Biochemist: The target is ISCaje6, an IS1595 family transposase from Bacillus altitudinis, and the chain shown may be only one domain of it. Transposases move DNA segments from place to place. The binder is an 83-residue minibinder.
Target: MKKGTYFFIIILMLFSLAGCRADDRVNNAKVTIGKSQKFSEEEIKDAIECTKEKFEIFDGCTLTDIRYDEEKSNKLTQSYLEYGGGYEAGNTADNVVVLMSNFEVDSSGGDGSLEPNSTYTDWQWDLVKNIKTGKWEVVDWGY
Starting binder: MSLEEEKKELLRELYGIGKKFISGRDGLEEAKKKLRKVAKKYREYMEKSGDKDTELDKRIEAAIESRTSPGMKVLWKYVLALI
What does the site look like?

Structural biologist: The target offers a helix with S79, Y80, E82, Y83, G84 and E88, strands with W123, Q124, D126, D140 and W141, and loops with S113, L114, G142 and Y143. So it is acidic and rich in aromatics. Everything here, structures and binding effects alike, is predicted; nothing has been measured.

Most of the starting binder's contacts come from its helix 1. There K8 pairs with target E82, while K8, L11, R12 and Y15 all touch target Y83. K19 forms salt bridges with D126 and D140, I22 touches Y143, and S23 sits against W123 and W141. In the loop that follows, R25 pairs with D140 and contacts W141. W76 on helix 4 meets Y143, and I83 at the chain's end reaches target Y83.

Biochemist: Start at that end. What does I83->V do in the binder?

Structural biologist: Computed binding goes down, so the parent stays. V83 still touches target Y83, as I83 does. Valine is one carbon smaller, which may leave a thinner greasy contact with the ring.

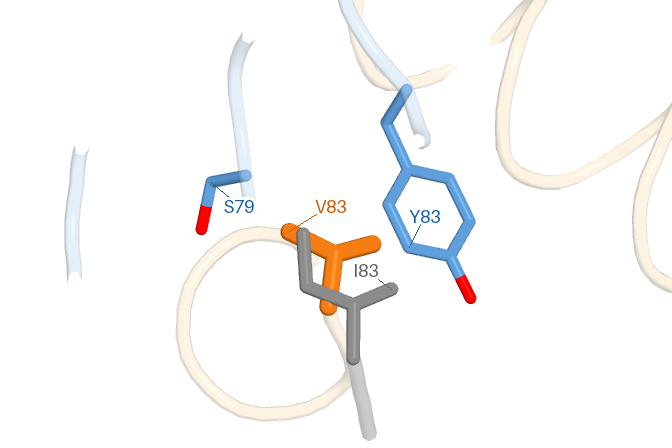
Close-up of I83->V, with target residues S79 and Y83. These views use one predicted model apiece and draw its polar contacts as dashes; the text follows the consensus of the predictions, so the two can differ.

Biochemist: Next, a double mutant on helix 1: K8->S + R12->A.

Structural biologist: This pair is predicted to be strongly damaging, and the parent is kept. In the parent, K8 pairs with E82, and R12's side chain hydrogen-bonds to the backbone of E82; both also lie against Y83. The model finds no dependable placement for the mutant. Losing two positive charges beside an acidic helix is a likely reason, though the two mutations can't be separated.

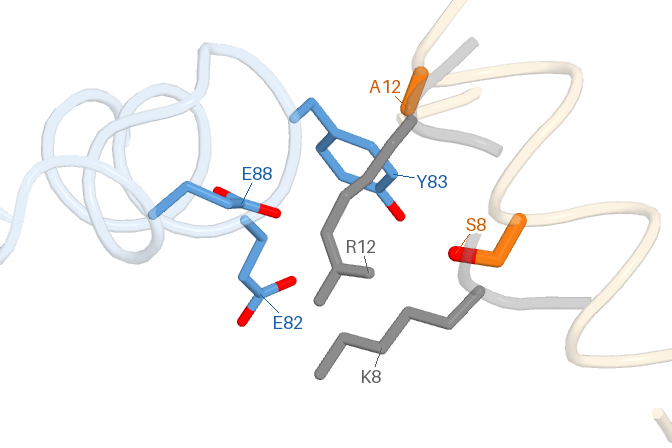
Close-up of K8->S + R12->A, with target residues E82, Y83 and E88.

Biochemist: And L11->K + R12->Y, on the same helix?

Structural biologist: It is expected to reduce affinity greatly, so neither mutation is carried forward. L11 gives the parent a nonpolar contact with Y83, and R12 holds E82's backbone. Again the mutant has no reliable pose to read. The swap puts a charge where leucine was and removes one next door, which probably suits this surface poorly; which change matters more is unknown.

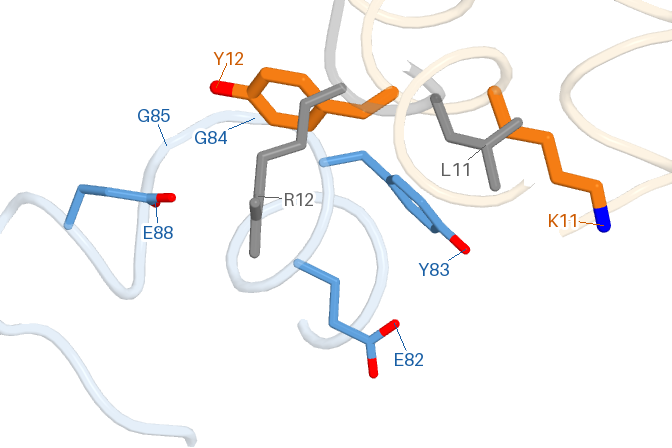
Close-up of L11->K + R12->Y, with target residues E82, Y83, G84, G85 and E88.

Biochemist: What about Y15->F + R25->E?

Structural biologist: Computed binding drops sharply, and the parent remains. Y15 rests against Y83 and G84, while R25 pairs with D140, bonds to W141's backbone and covers its ring. The mutant's pose is not trustworthy. E25 would bring a negative charge toward D140, a plausible source of trouble, but the pair doesn't show what losing the tyrosine hydroxyl costs.

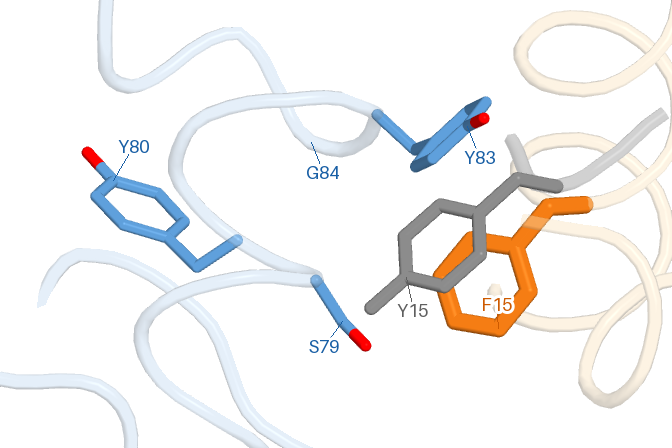
Close-up of Y15->F laid onto the earlier design's pose, with target residues S79, Y80, Y83 and G84.

Biochemist: Now a single mutation at position 12: R12->K.

Structural biologist: It is predicted to be highly advantageous, and this mutant becomes the parent. R12 bonds to the backbone of E82; K12 gives that up, keeps its contact with Y83 and forms a salt bridge with E88. Both residues are positive, so charge alone can't explain the gain. The new partner, E88, may.

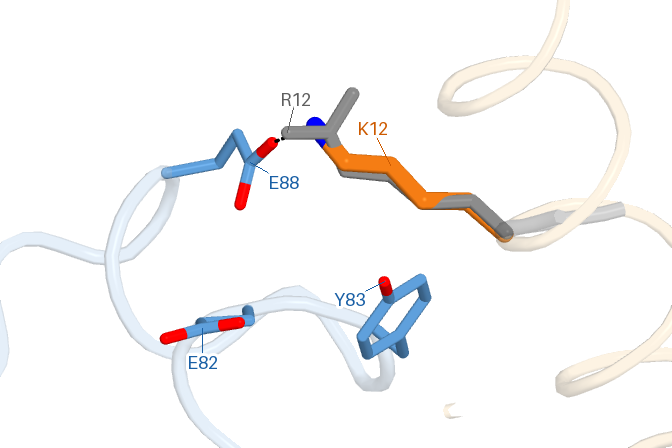
Close-up of R12->K, with target residues E82, Y83 and E88.

Biochemist: With K12 in the parent, try K12->A + G24->T.

Structural biologist: The pair is computed to be very unfavorable, so K12 and G24 stay. K12 holds E88 and lies along Y83; G24, in the loop after helix 1, makes only slight contact with S113. The mutant loses any dependable pose. Alanine can't make the salt bridge, which probably hurts, but the bulkier threonine may contribute too.

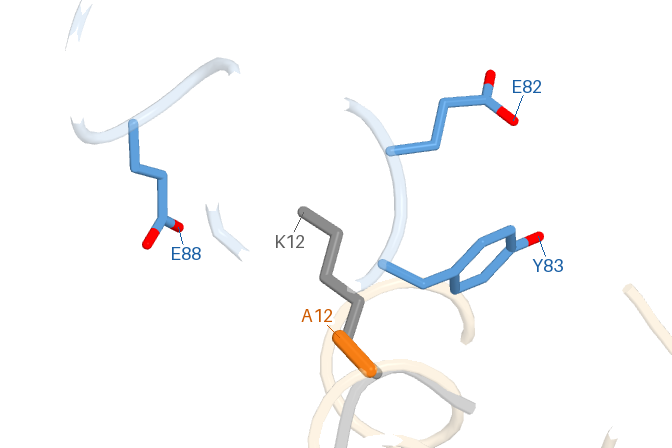
Close-up of K12->A, with target residues E82, Y83 and E88.

Biochemist: Further away, on helix 4, what does S69->N do?

Structural biologist: Essentially nothing: it is predicted to be tolerated, with computed binding about level. The parent is unchanged. Neither S69 nor N69 has a lasting contact with the target, which fits the flat result.

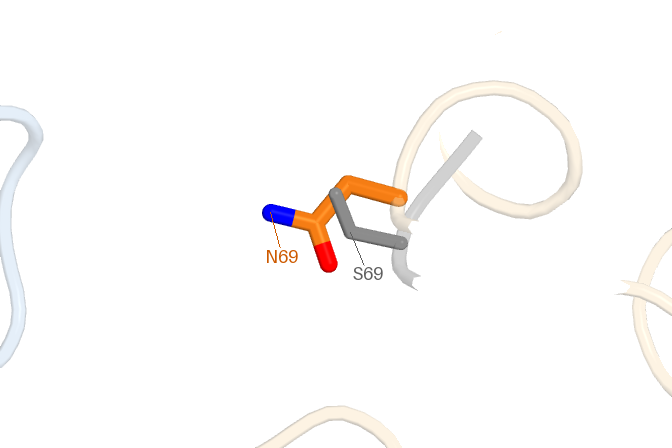
Close-up of S69->N, with no target residue near enough to be drawn.

Biochemist: Back to the loop, with G24->T + R25->W.

Structural biologist: Computed binding falls steeply, and the parent stands. R25 supplies the salt bridge to D140 and the contacts with W141. Tryptophan could offer an aromatic surface but no charge for D140, a likely weakness. The mutant has no pose worth interpreting. G24->T also appears in the failed K12->A pair, so its own share remains open.

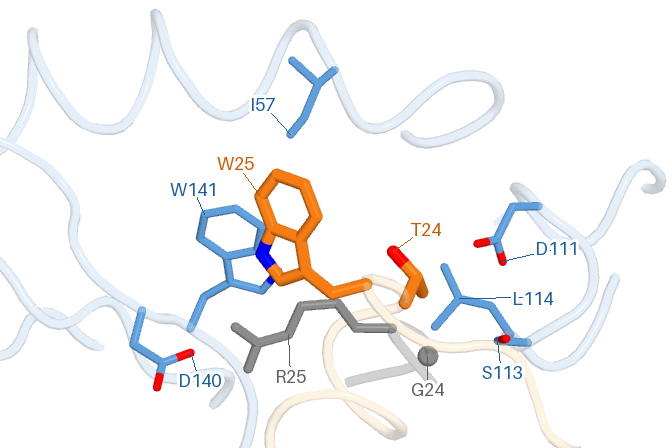
Close-up of G24->T + R25->W, with target residues I57, D111, S113, L114, D140 and W141.

Biochemist: Then K12->N + K19->Q, two lysines made neutral.

Structural biologist: They are predicted to be severely damaging together, and both lysines are retained. K12 pairs with E88, K19 with D126 and D140. Asparagine and glutamine are polar but uncharged, so the loss of those salt bridges is the probable cause. With no reliable pose for the mutant, the blame can't be divided.

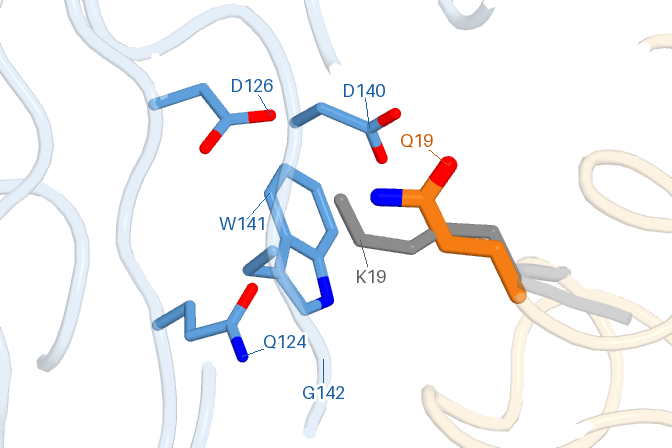
Close-up of K19->Q laid onto the earlier design's pose, with target residues Q124, D126, D140, W141 and G142.

Biochemist: R25->K keeps the positive charge. Is that enough?

Structural biologist: No, it is expected to reduce affinity by a large margin, so R25 stays. K25 keeps the salt bridge with D140 and still touches W141, but loses the side-chain hydrogen bond to W141's backbone. Arginine has more hydrogen-bonding groups, which may be why lysine falls short. Small gains elsewhere, such as Y15 reaching S79, don't make up for it.

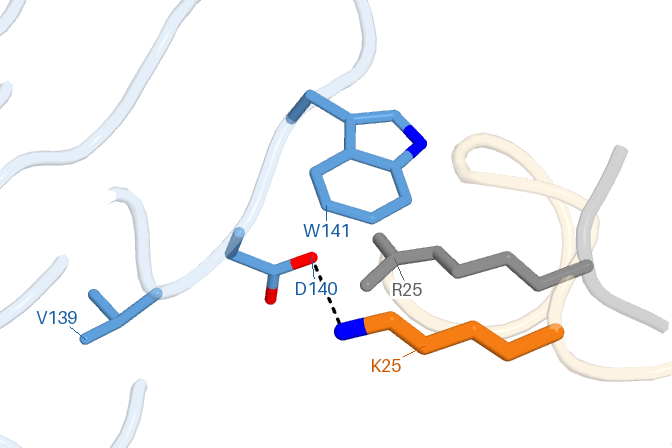
Close-up of R25->K, with target residues V139, D140 and W141.

Biochemist: Next comes I22->T + S69->N.

Structural biologist: Computed binding goes up, and both mutations enter the parent. I22 makes a nonpolar contact with Y143; T22 keeps a contact there and adds a side-chain hydrogen bond to Y143's backbone. Since S69->N alone changes nothing in this same parent, the gain most likely comes from I22->T, whose hydroxyl can form that bond. K19 also shifts, leaving W141 and bonding to Q124.

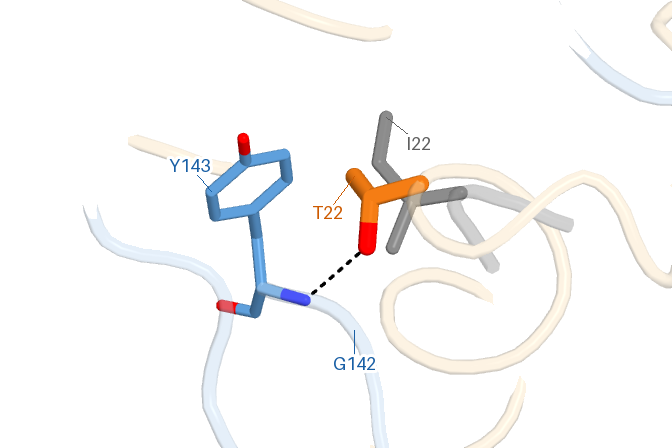
Close-up of I22->T, with target residues G142 and Y143.

Biochemist: Does I64->V + K73->M, on helices 3 and 4, matter?

Structural biologist: Hardly; the two are computed to be neutral together, and neither is adopted. None of the side chains, old or new, has a stable contact with the target, so there is little at the interface for them to alter.

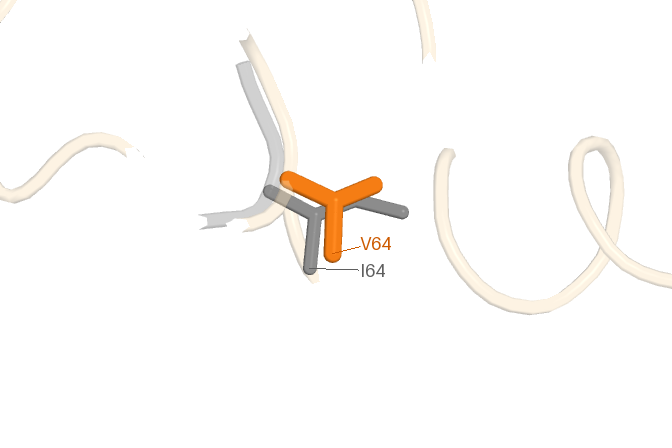
Close-up of I64->V, with no target residue near enough to be drawn.

Biochemist: Return to helix 1 for K8->L + L11->N.

Structural biologist: The pair is computed to be unfavorable, and the parent holds. L8 still touches Y83 but can't pair with E82. N11 stays against Y83 and gains a hydrogen bond to it. Meanwhile R25 loses its contacts with W141. The missing charge at position 8 is a reasonable suspect, but the pair leaves each mutation's share unsettled.

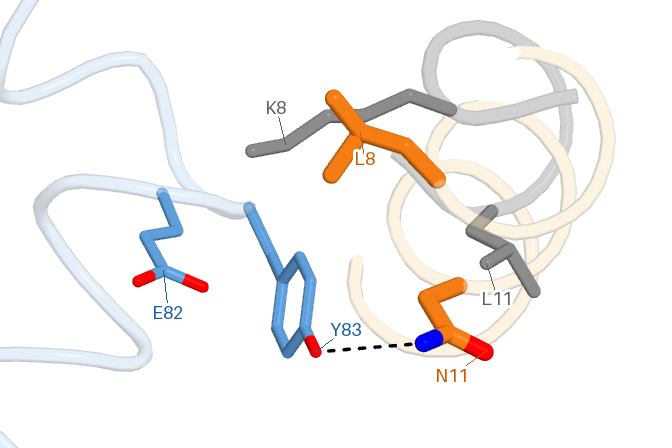
Close-up of K8->L + L11->N, with target residues E82 and Y83.

Biochemist: And L28->F + K32->A, on helix 2?

Structural biologist: These are predicted to be tolerated, leaving binding about where it was, so the parent is not replaced. Both positions lack a steady contact with the target before and after the change, in keeping with the small effect.

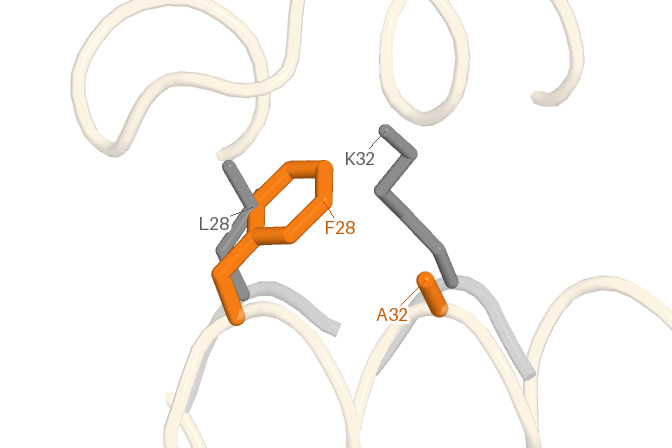
Close-up of L28->F + K32->A, with no target residue near enough to be drawn.

Biochemist: What of L11->R + I83->Y?

Structural biologist: This mutant is expected to lose much of its affinity, and the parent stays. R11 still touches target Y83, but the binder's new Y83 makes no lasting contact, whereas I83 does. K8 also loses its salt bridge with E82. An added positive charge at position 11 may disturb K8 nearby, though the contacts don't prove it, and the two mutations remain entangled.

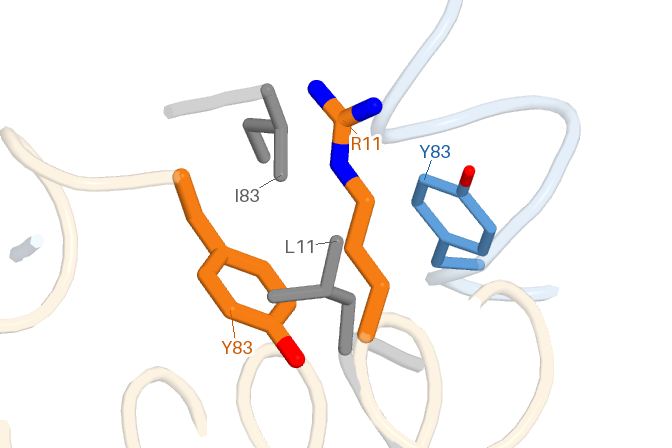
Close-up of L11->R + I83->Y, the old binder laid onto the new pose, with target residue Y83.

Biochemist: Last, D26->I, in the loop beside R25.

Structural biologist: Computed binding goes down, so D26 is kept. Neither D26 nor I26 touches the target steadily, so the direct contacts don't explain the drop. Elsewhere in the model, K8 loses E82 and Y83, and S23 leaves W123. Why a loop change would do that is unclear.

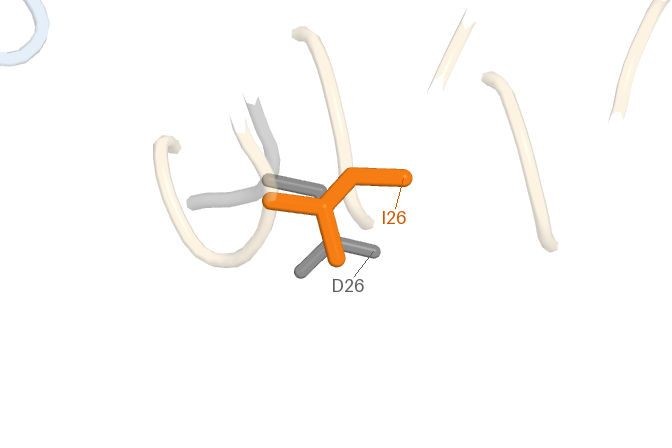
Close-up of D26->I, with no target residue near enough to be drawn.

Biochemist: So which design ends up best?

Structural biologist: The parent carrying R12->K, I22->T and S69->N, with computed binding far above the starting design's.
Final binder: MSLEEEKKELLKELYGIGKKFTSGRDGLEEAKKKLRKVAKKYREYMEKSGDKDTELDKRIEAAIESRTNPGMKVLWKYVLALI

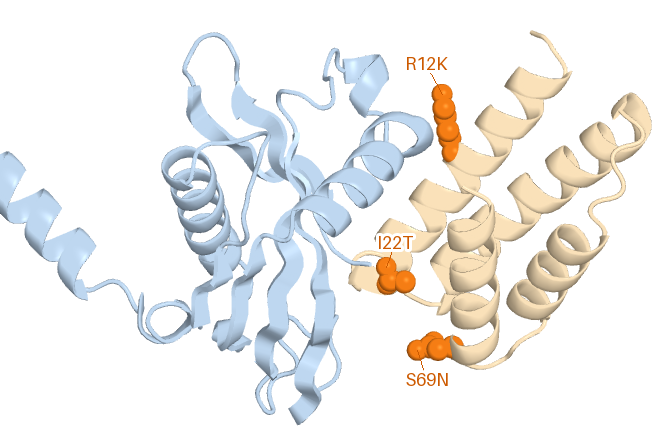
The whole final complex, with the target pale blue, the binder pale orange and the side chains that differ from the start as orange spheres.

Biochemist: What does this target want from a binder?

Structural biologist: The predictions favor positive charge facing its acids, with nonpolar and aromatic contacts around target Y83, W141 and Y143. At position 12, lysine is the clear choice, even over arginine. At 25 it is the reverse: arginine, with lysine much weaker. Lysine at 8 and 19 looks valuable, but both are tested only in pairs.

Leucine at 11 and tyrosine at 15 also look worth keeping, with the same caution. Threonine suits 22, where it can bond to Y143's backbone. Isoleucine at 83 beats valine. S23 and W76 make contacts but are never varied.

Avoid neutralizing the lysines that face acids, or replacing R25. Treat G24 and D26 carefully, even though they offer little direct contact. Positions 28, 32, 64, 69 and 73 tolerate the changes tried. One open question is E9, whose negative charge lies close to E88 and is untested.